Designing a minibinder against the GINS subunit Psf3

The target was Psf3 from Schizosaccharomyces, a subunit of the GINS complex that takes part in DNA replication. The binder was a minibinder of 80 residues.

The target sequence, possibly a single domain of the protein, was: MDYYDIDSILSENQKVPCTSTVSIPGLGHEGRMVPTGSKVELPFWLAEVLAINSFVSIHMPAPFSSVVRNALKANPNSVSIRDITTHYYHFAEKMLHLISDDSLVQISLNTLRSRAMLIADASLNPQGALQQNSQFIEGLDDFEKHILRVSHNAHRSLINWQNSTS

The starting binder sequence was: SDDDDEEEELEEKKKKLEQLKEHKEQMLDTLRSLLEKFKRYYGDDDEPALKRLQKLIAKIQDEIDEIEDELDEVDEDLDN

Predicted structure:
């Protein structure tokens, strides 16, 4: 359910780097004024509101840095995405609605496509996959863990249907 | 057992909804405090920044009301 996707909503708490373009009342230490040109890290929901109204400039956060992008380009299946951020794909989607970045679009799609193949294989026997490739399974972000769970439940339901027809 | 699994799933859903509600309430407190400071700085309720902030506050309040409705449904299901 898109409206009540708790993982997408909780990704709005993730901090994004901003630079103030005016003095901002109430966001400073102890509720003080933030002077123009100050760097602050704000939750995404607040950064969005302030950026739309030209109070801050939003910068791309560390999970979408060139270091992470290059690691994903080189071998998306070797990266522990969960260690980068637990809501990587939802956070990427939210950033892309605010900042146009074709490279991030392509990297996110190619990364998910490559890792989804391994997730589908793992869903047939999750216990065996965890024993054989624990780094990959433990490195899944929350969206990928959801895909693993849904795929496994679908496989189990298909087996139960086949057994009932025999 | 199947009954224990369903009750555990409902309790987990309830816990997540309560965490989400607390998060939305903190957002609301932050935005209301910010709105008061913006009113003092800009001085006019017709300012677009003020109107945008007011609409966001109303949206978050509506979301809190929906979460409370969902919590009521979960509590009713747990009582059955």
């Amino acid at each position: 359910m898109d409206y009540y996707d708790i993982d997408s909503i909780l990704s709005e708490n993730q901090k994004v780097p901003c630079t103030s373009t005016v003095s901002i009342p109430g966001l400073g230490h102890e509720g003080r004024m933030v002077p123009t040109g100050s760097k602050v890290e704000l939750p995404f929901w607040l950064a969005e509101v302030l950026a739309i109204n030209s109070f801050v400039s939003i910068h791309m956060p560390a999970p979408f840095s060139s270091v992470v992008r290059n690691a994903l380009k080189a071998n998306p299946n070797s990266v522990s995405i969960r260690d980068i951020t637990t809501h990587y794909y939802h956070f990427a989607e939210k950033m892309l609605h605010l900042i146009s970045d074709d490279s991030l679009v392509q990297i996110s799609l190619n990364t998910l496509r490559s890792r989804a193949m391994l997730i589908a294989d793992a869903s047939l026997n999750p216990q065996g996959a965890l024993q054989q490739n624990s780094q990959f399974i433990e490195g899944l972000d929350d969206f990928e863990k959801h895909i693993l769970r849904v795929s496994h439940n679908a496989h189990r339901s298909l087996i139960n249907w086949q057994n009932s027809t025999s | 057992s199947d009954d224990d699994d369903e009750e555990e799933e409902l309790e987990e859903k309830k816990k997540k909804l309560e965490q989400l509600k607390e998060h939305k309430e903190q957002m609301l407190d932050t935005l209301r405090s910010l709105l008061e400071k913006f009113k003092r700085y800009y001085g006019d309720d017709d300012e677009p920044a003020l109107k945008r902030l007011q609409k966001l506050i109303a949206k978050i309040q509506d979301e809190i009301d929906e979460i409370e409705d969902e919590l009521d449904e979960v509590d009713e299901d747990l009582d059955n």

The site on the target combined helices and loops. The helices supplied hydrophobic residues such as I6, I9, L10, W45, L46 and V49, alongside the acidic D7 and E12 and the polar N13 and N53. The loops added M1, the stretch from S23 to L27, M33 and F55.

The structures were computed rather than measured, so every effect on binding is a prediction. Each round made one mutation in the best design so far, the incumbent, and was judged against it.

The first round tried E63Y in the binder's second helix, and the variant showed no predicted gain or loss. The starting design had no reliable placement on the target, and the new tyrosine found no lasting partner there. The starting design stayed the incumbent.

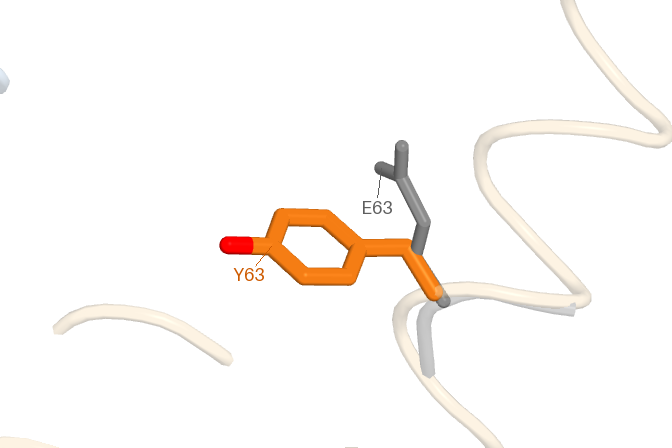
E63Y is shown with the old binder laid onto the new pose, the old side chain gray and the new one orange; target residues, blue in close-ups, are too distant to be drawn here. Only one of the repeated predictions is pictured each time, with dashes for its possible hydrogen bonds; only those that persist from model to model count as bonds in the text.

Round two made K24L in the first helix, and its predicted affinity trailed the incumbent's. A charged side chain had become a hydrophobic one, but neither version docked convincingly, so no contact could explain the loss.

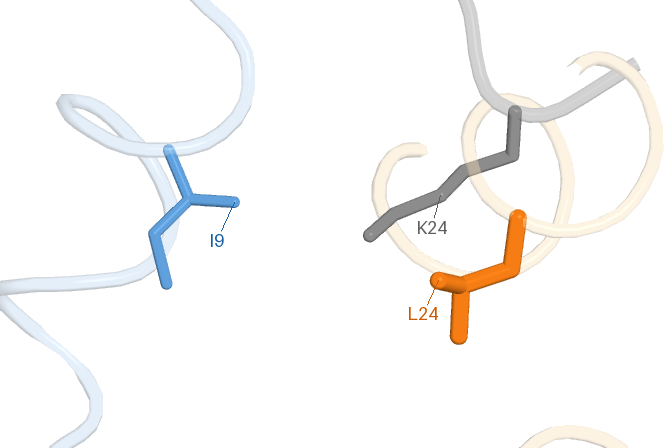
K24L is shown with target residue I9.

Round three reversed a charge on the second helix with E70K, and in the modelled complex this variant bound about as favorably as the incumbent. The binder's placement remained uncertain, and the glutamate stayed.

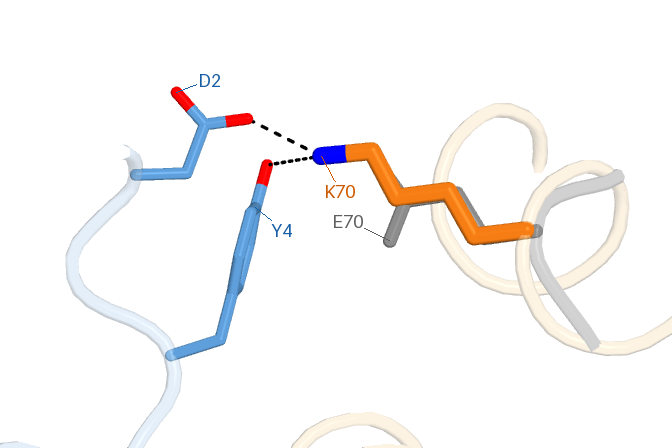
E70K is shown with target D2 and Y4, the old binder laid onto the new pose.

Round four put K37P into the first helix, and the computed effect on binding was neutral. Proline usually disturbs a helix, but with no settled binding mode before or after, there may have been little to disturb at the interface. The mutation was left behind.

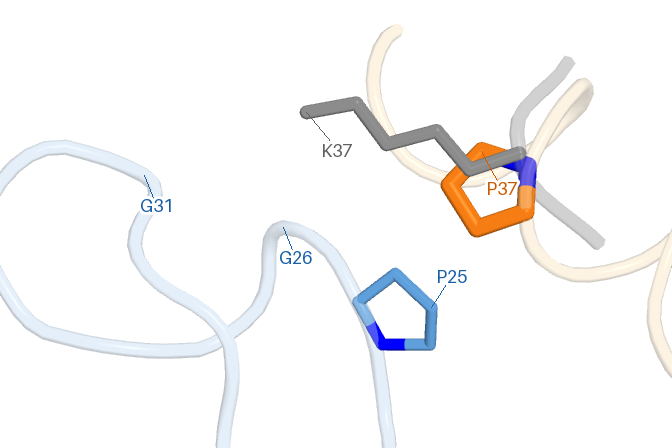
K37P is shown with target P25, G26 and G31.

Round five brought M27K, also in the first helix, and with it the binder was predicted to outbind the incumbent. The complex now had a definite arrangement, in which the lysine formed a salt bridge with target E12 and lay against target W45. Lysine suits such a spot because its hydrocarbon stem can rest on an aromatic ring while its charged tip reaches an acid. That pairing probably fixed the helix in place. M27K was carried forward.

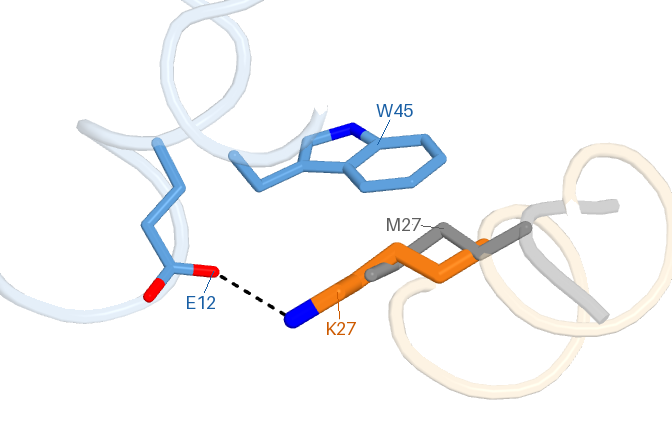
M27K is shown with target E12 and W45.

Round six tested L34E, farther along the same helix, and the variant was dropped as a weaker predicted binder. The leucine had only grazed target P25, L27, L46 and L50, yet with glutamate the docking became uncertain. Those neighbors are all nonpolar, so a charge among them probably lost water without gaining a partner.

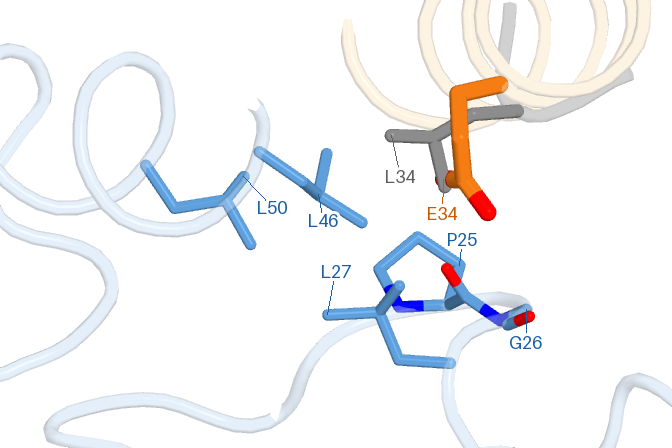
L34E is shown with target P25, G26, L27, L46 and L50.

In round seven, the affinity computed for L20S fell below the incumbent's. This first-helix leucine had nestled against target I6 and I9, and with serine the binder no longer held a clear position. A small polar side chain presumably left that hydrophobic patch uncovered. The leucine was retained.

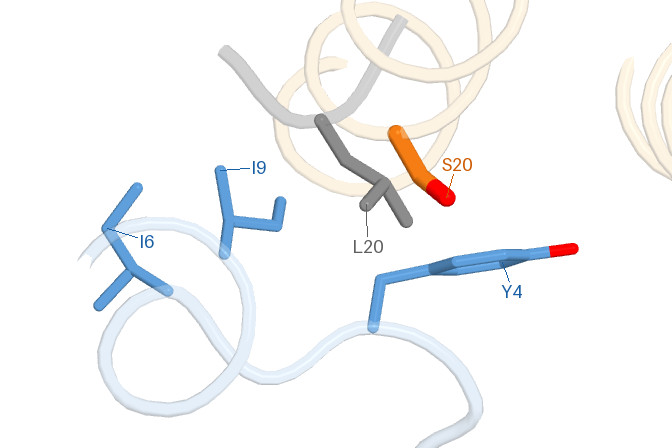
L20S is shown with target Y4, I6 and I9.

Round eight tried H23W, one helical turn along, and the modelled variant bound less favorably than the incumbent. The histidine had rested on target I9 while hydrogen bonding to target E12 and N13. With tryptophan, no dependable arrangement emerged. The larger ring probably could not reproduce those polar contacts in the same space, and the histidine stayed.

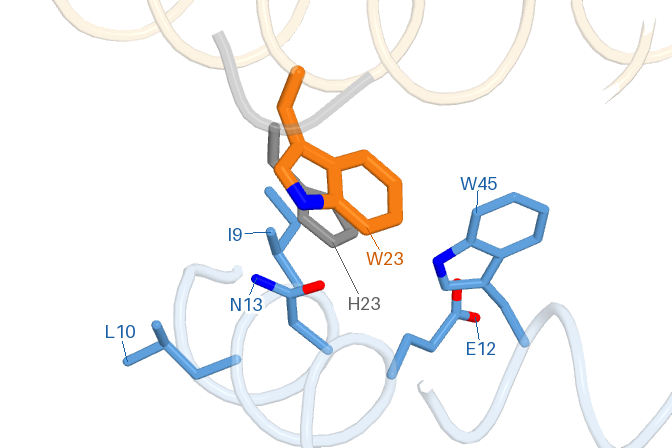
H23W is shown with target I9, L10, E12, N13 and W45.

Round nine made L20Y, and its predicted effect on binding was neutral. Where leucine had touched target I6 and I9, tyrosine lay against target Y3, Y4, D5 and I9 and hydrogen bonded to the target backbone from Y3 through I6. Taken with the serine result, this suggested that the position needed a sizeable, largely nonpolar side chain, and that extra contacts need not add strength. The incumbent kept its leucine.

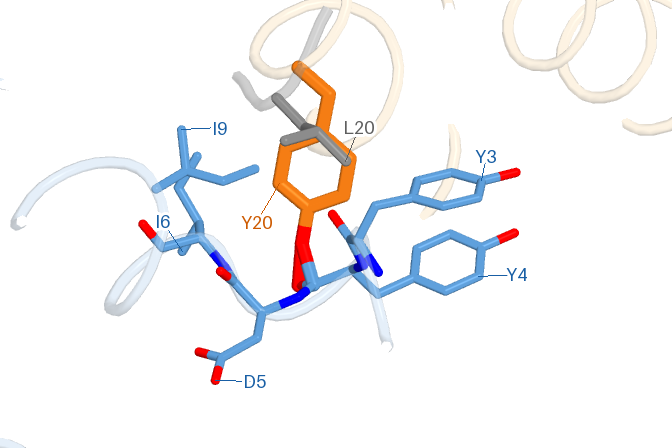
L20Y is shown with target Y3, Y4, D5, I6 and I9.

Round ten placed E70M in the second helix, and the binder was predicted to underperform the incumbent. The glutamate had only brushed target Y4, whereas methionine settled against it. The closer contact did not explain the loss, and the mutation was set aside.

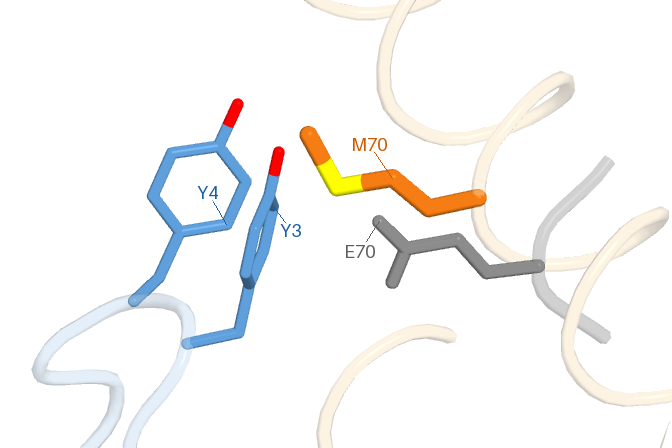
E70M is shown with target Y3 and Y4.

Round eleven tried E70A, and this variant was discarded for weaker computed binding. Alanine gave up the glancing contact with target Y4 and made no stable replacement. Since both uncharged substitutes had fared worse in this incumbent, the glutamate's charge may have been useful here, although no salt bridge to the target supported that idea.

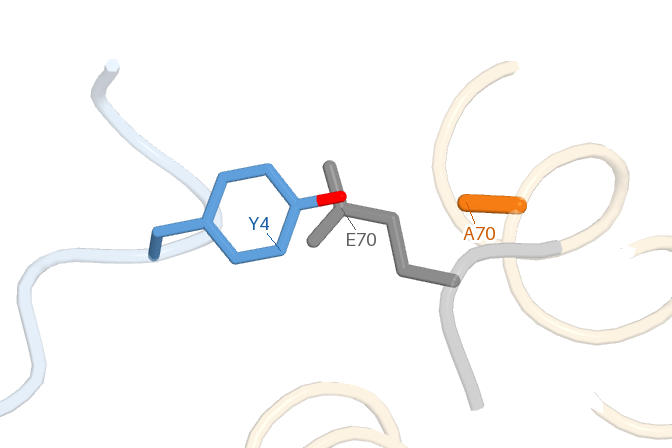
E70A is shown with target Y4.

In round twelve, the predicted affinity of K27Y trailed the incumbent's by a wide margin. The lysine had paired with target E12 and leaned on target W45, and without it the binder lost its defined placement. Tyrosine, like the original methionine, offers packing surface but no positive charge. The comparison pointed to the salt bridge as the likely anchor, and the lysine remained.

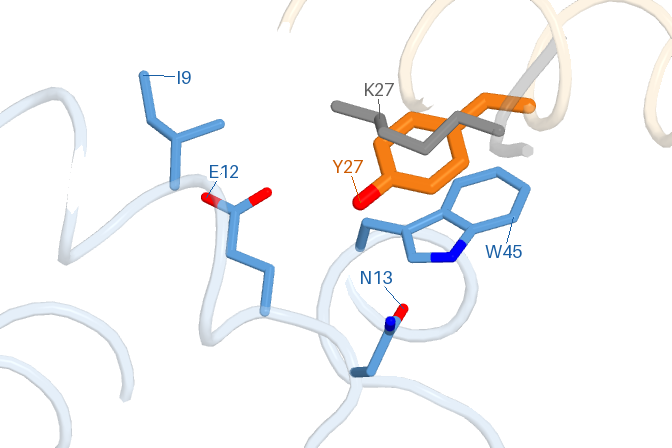
K27Y is shown with target I9, E12, N13 and W45.

Round thirteen made K16R in the first helix, and the modelled variant bound about as well as the incumbent. Lysine had skimmed target I6, and arginine lay more fully against it. The exchange preserved a long, positive side chain, and the added contact apparently mattered little. The incumbent was unchanged.

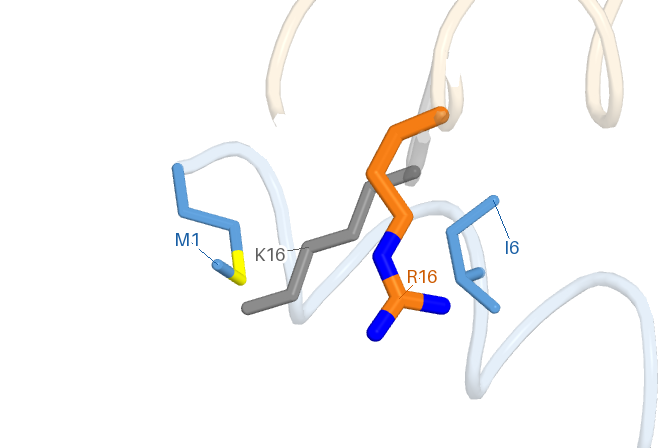
K16R is shown with target M1 and I6.

Round fourteen tried K37A, and the computed effect on binding was positive. The lysine had lain against target G26 and G31, whereas alanine sat on target P25. Farther back along the first helix, binder K16 and L17 both picked up contact with target M1. A short side chain may have let the helix settle more comfortably against the loop. Alanine also favors a helix, unlike the proline tried earlier, though that was tested before the binder had a clear placement. K37A joined M27K in the incumbent.

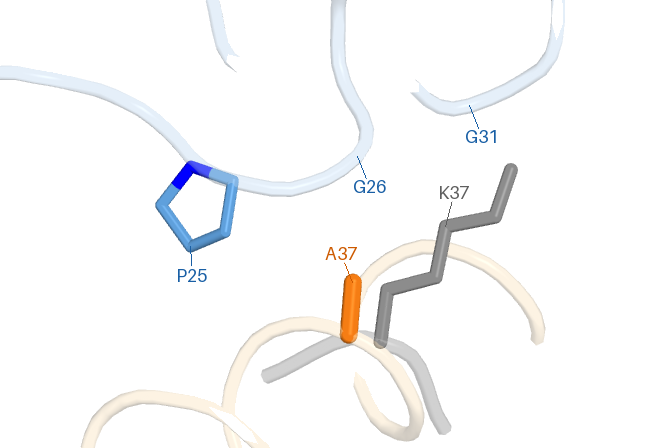
K37A is shown with target P25, G26 and G31.

Round fifteen returned to E70M, and with it the binder was now predicted to outbind the incumbent. In this background the glutamate had no persistent target contact, while methionine reached target M1, a good match of flexible, nonpolar side chains. Binder K16 and L17 let go of that residue, and K16 moved onto target I6. Binder E9 gained a backbone hydrogen bond to target Y3, and binder K13 came to rest on the same tyrosine.

The mutation that had hurt in round ten was therefore kept. The backgrounds differed only by K37A, which had presumably shifted how the binder met the start of the target chain.

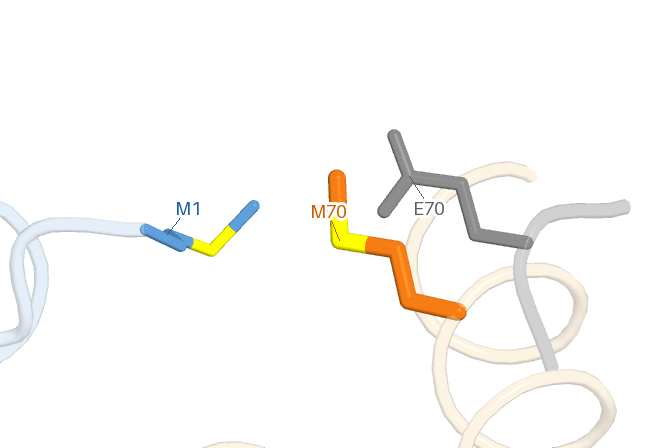
E70M is shown with target M1.

Round sixteen made L31F in the first helix, and the variant was a keeper, predicted to bind better. Leucine had reached only target W45, while phenylalanine also covered target L46 and V49. The larger ring probably filled this hydrophobic surface more completely. Binder M70 lost its contact with target M1, but the design still became the incumbent.

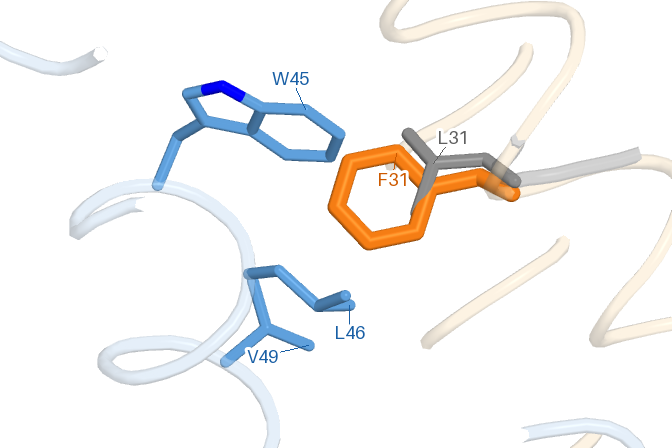
L31F is shown with target W45, L46 and V49.

In round seventeen, the expected affinity of L34F fell short of the incumbent's. Leucine had by then been resting on target G26, and phenylalanine added target L27 and L46. Elsewhere, however, binder F38 parted from target I24, and binder A49 from target F55. The ring may have propped the neighboring surfaces apart. With glutamate also disfavored, the position seemed to suit a nonpolar side chain of moderate size, and leucine stayed.

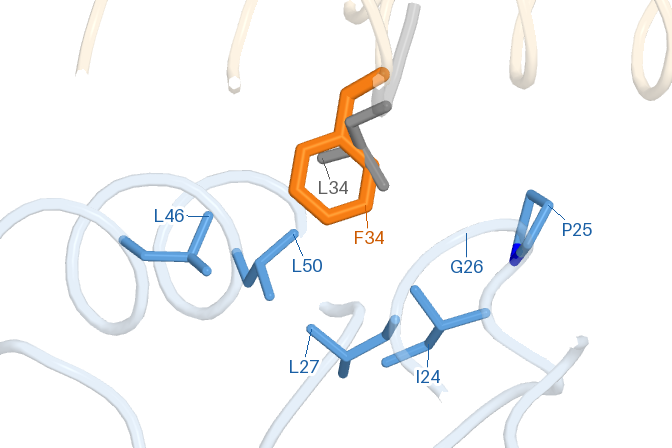
L34F is shown with target I24, P25, G26, L27, L46 and L50.

The best design overall came from round sixteen and carried M27K, L31F, K37A and E70M. It was predicted to bind far better than the starting design, with a confidently modelled interface.

Its sequence was: SDDDDEEEELEEKKKKLEQLKEHKEQKLDTFRSLLEAFKRYYGDDDEPALKRLQKLIAKIQDEIDEIEDMLDEVDEDLDN

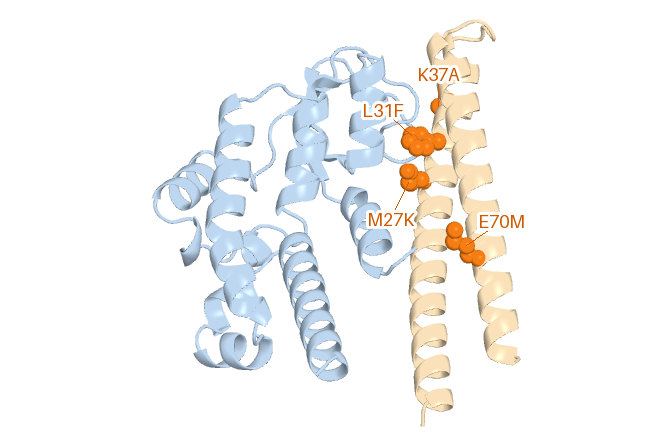
The whole final complex is shown with the target pale blue, the binder pale orange and the side chains that differ from the start as orange spheres.

So what did this target want from a binder? The predictions favored an interface carried mainly by the first helix, with a polar center and hydrophobic flanks. At the center, binder K27 supplied a positive charge for target E12 and a stem for target W45, while binder H23 hydrogen bonded to target E12 and N13. On one flank, binder position 20 needed enough bulk, as leucine or tyrosine, for the patch around target I6 and I9. On the other, phenylalanine was favored at 31 against target W45, L46 and V49, followed by leucine at 34 and a small alanine at 37 beside the target's P25 and G26.

Other modelled contacts supported these. Binder K16 paired with target D7, and binder F38 and Y41, which were never varied, lay against the target's loops. On the second helix, the equally untested A49, R52 and L56 met target F55, N53 and V49, respectively. Methionine at binder position 70 was favored only after K37A, and its direct contact did not survive into the final complex.

The predictions argued most strongly against giving up the charge at binder position 27. They also disfavored a bulky replacement for the histidine at 23, a small polar residue at 20, and either an acid or a large ring at 34. A larger side chain was worth having only where it suited the fit of the whole binder, since extra local contacts alone did not ensure better predicted binding.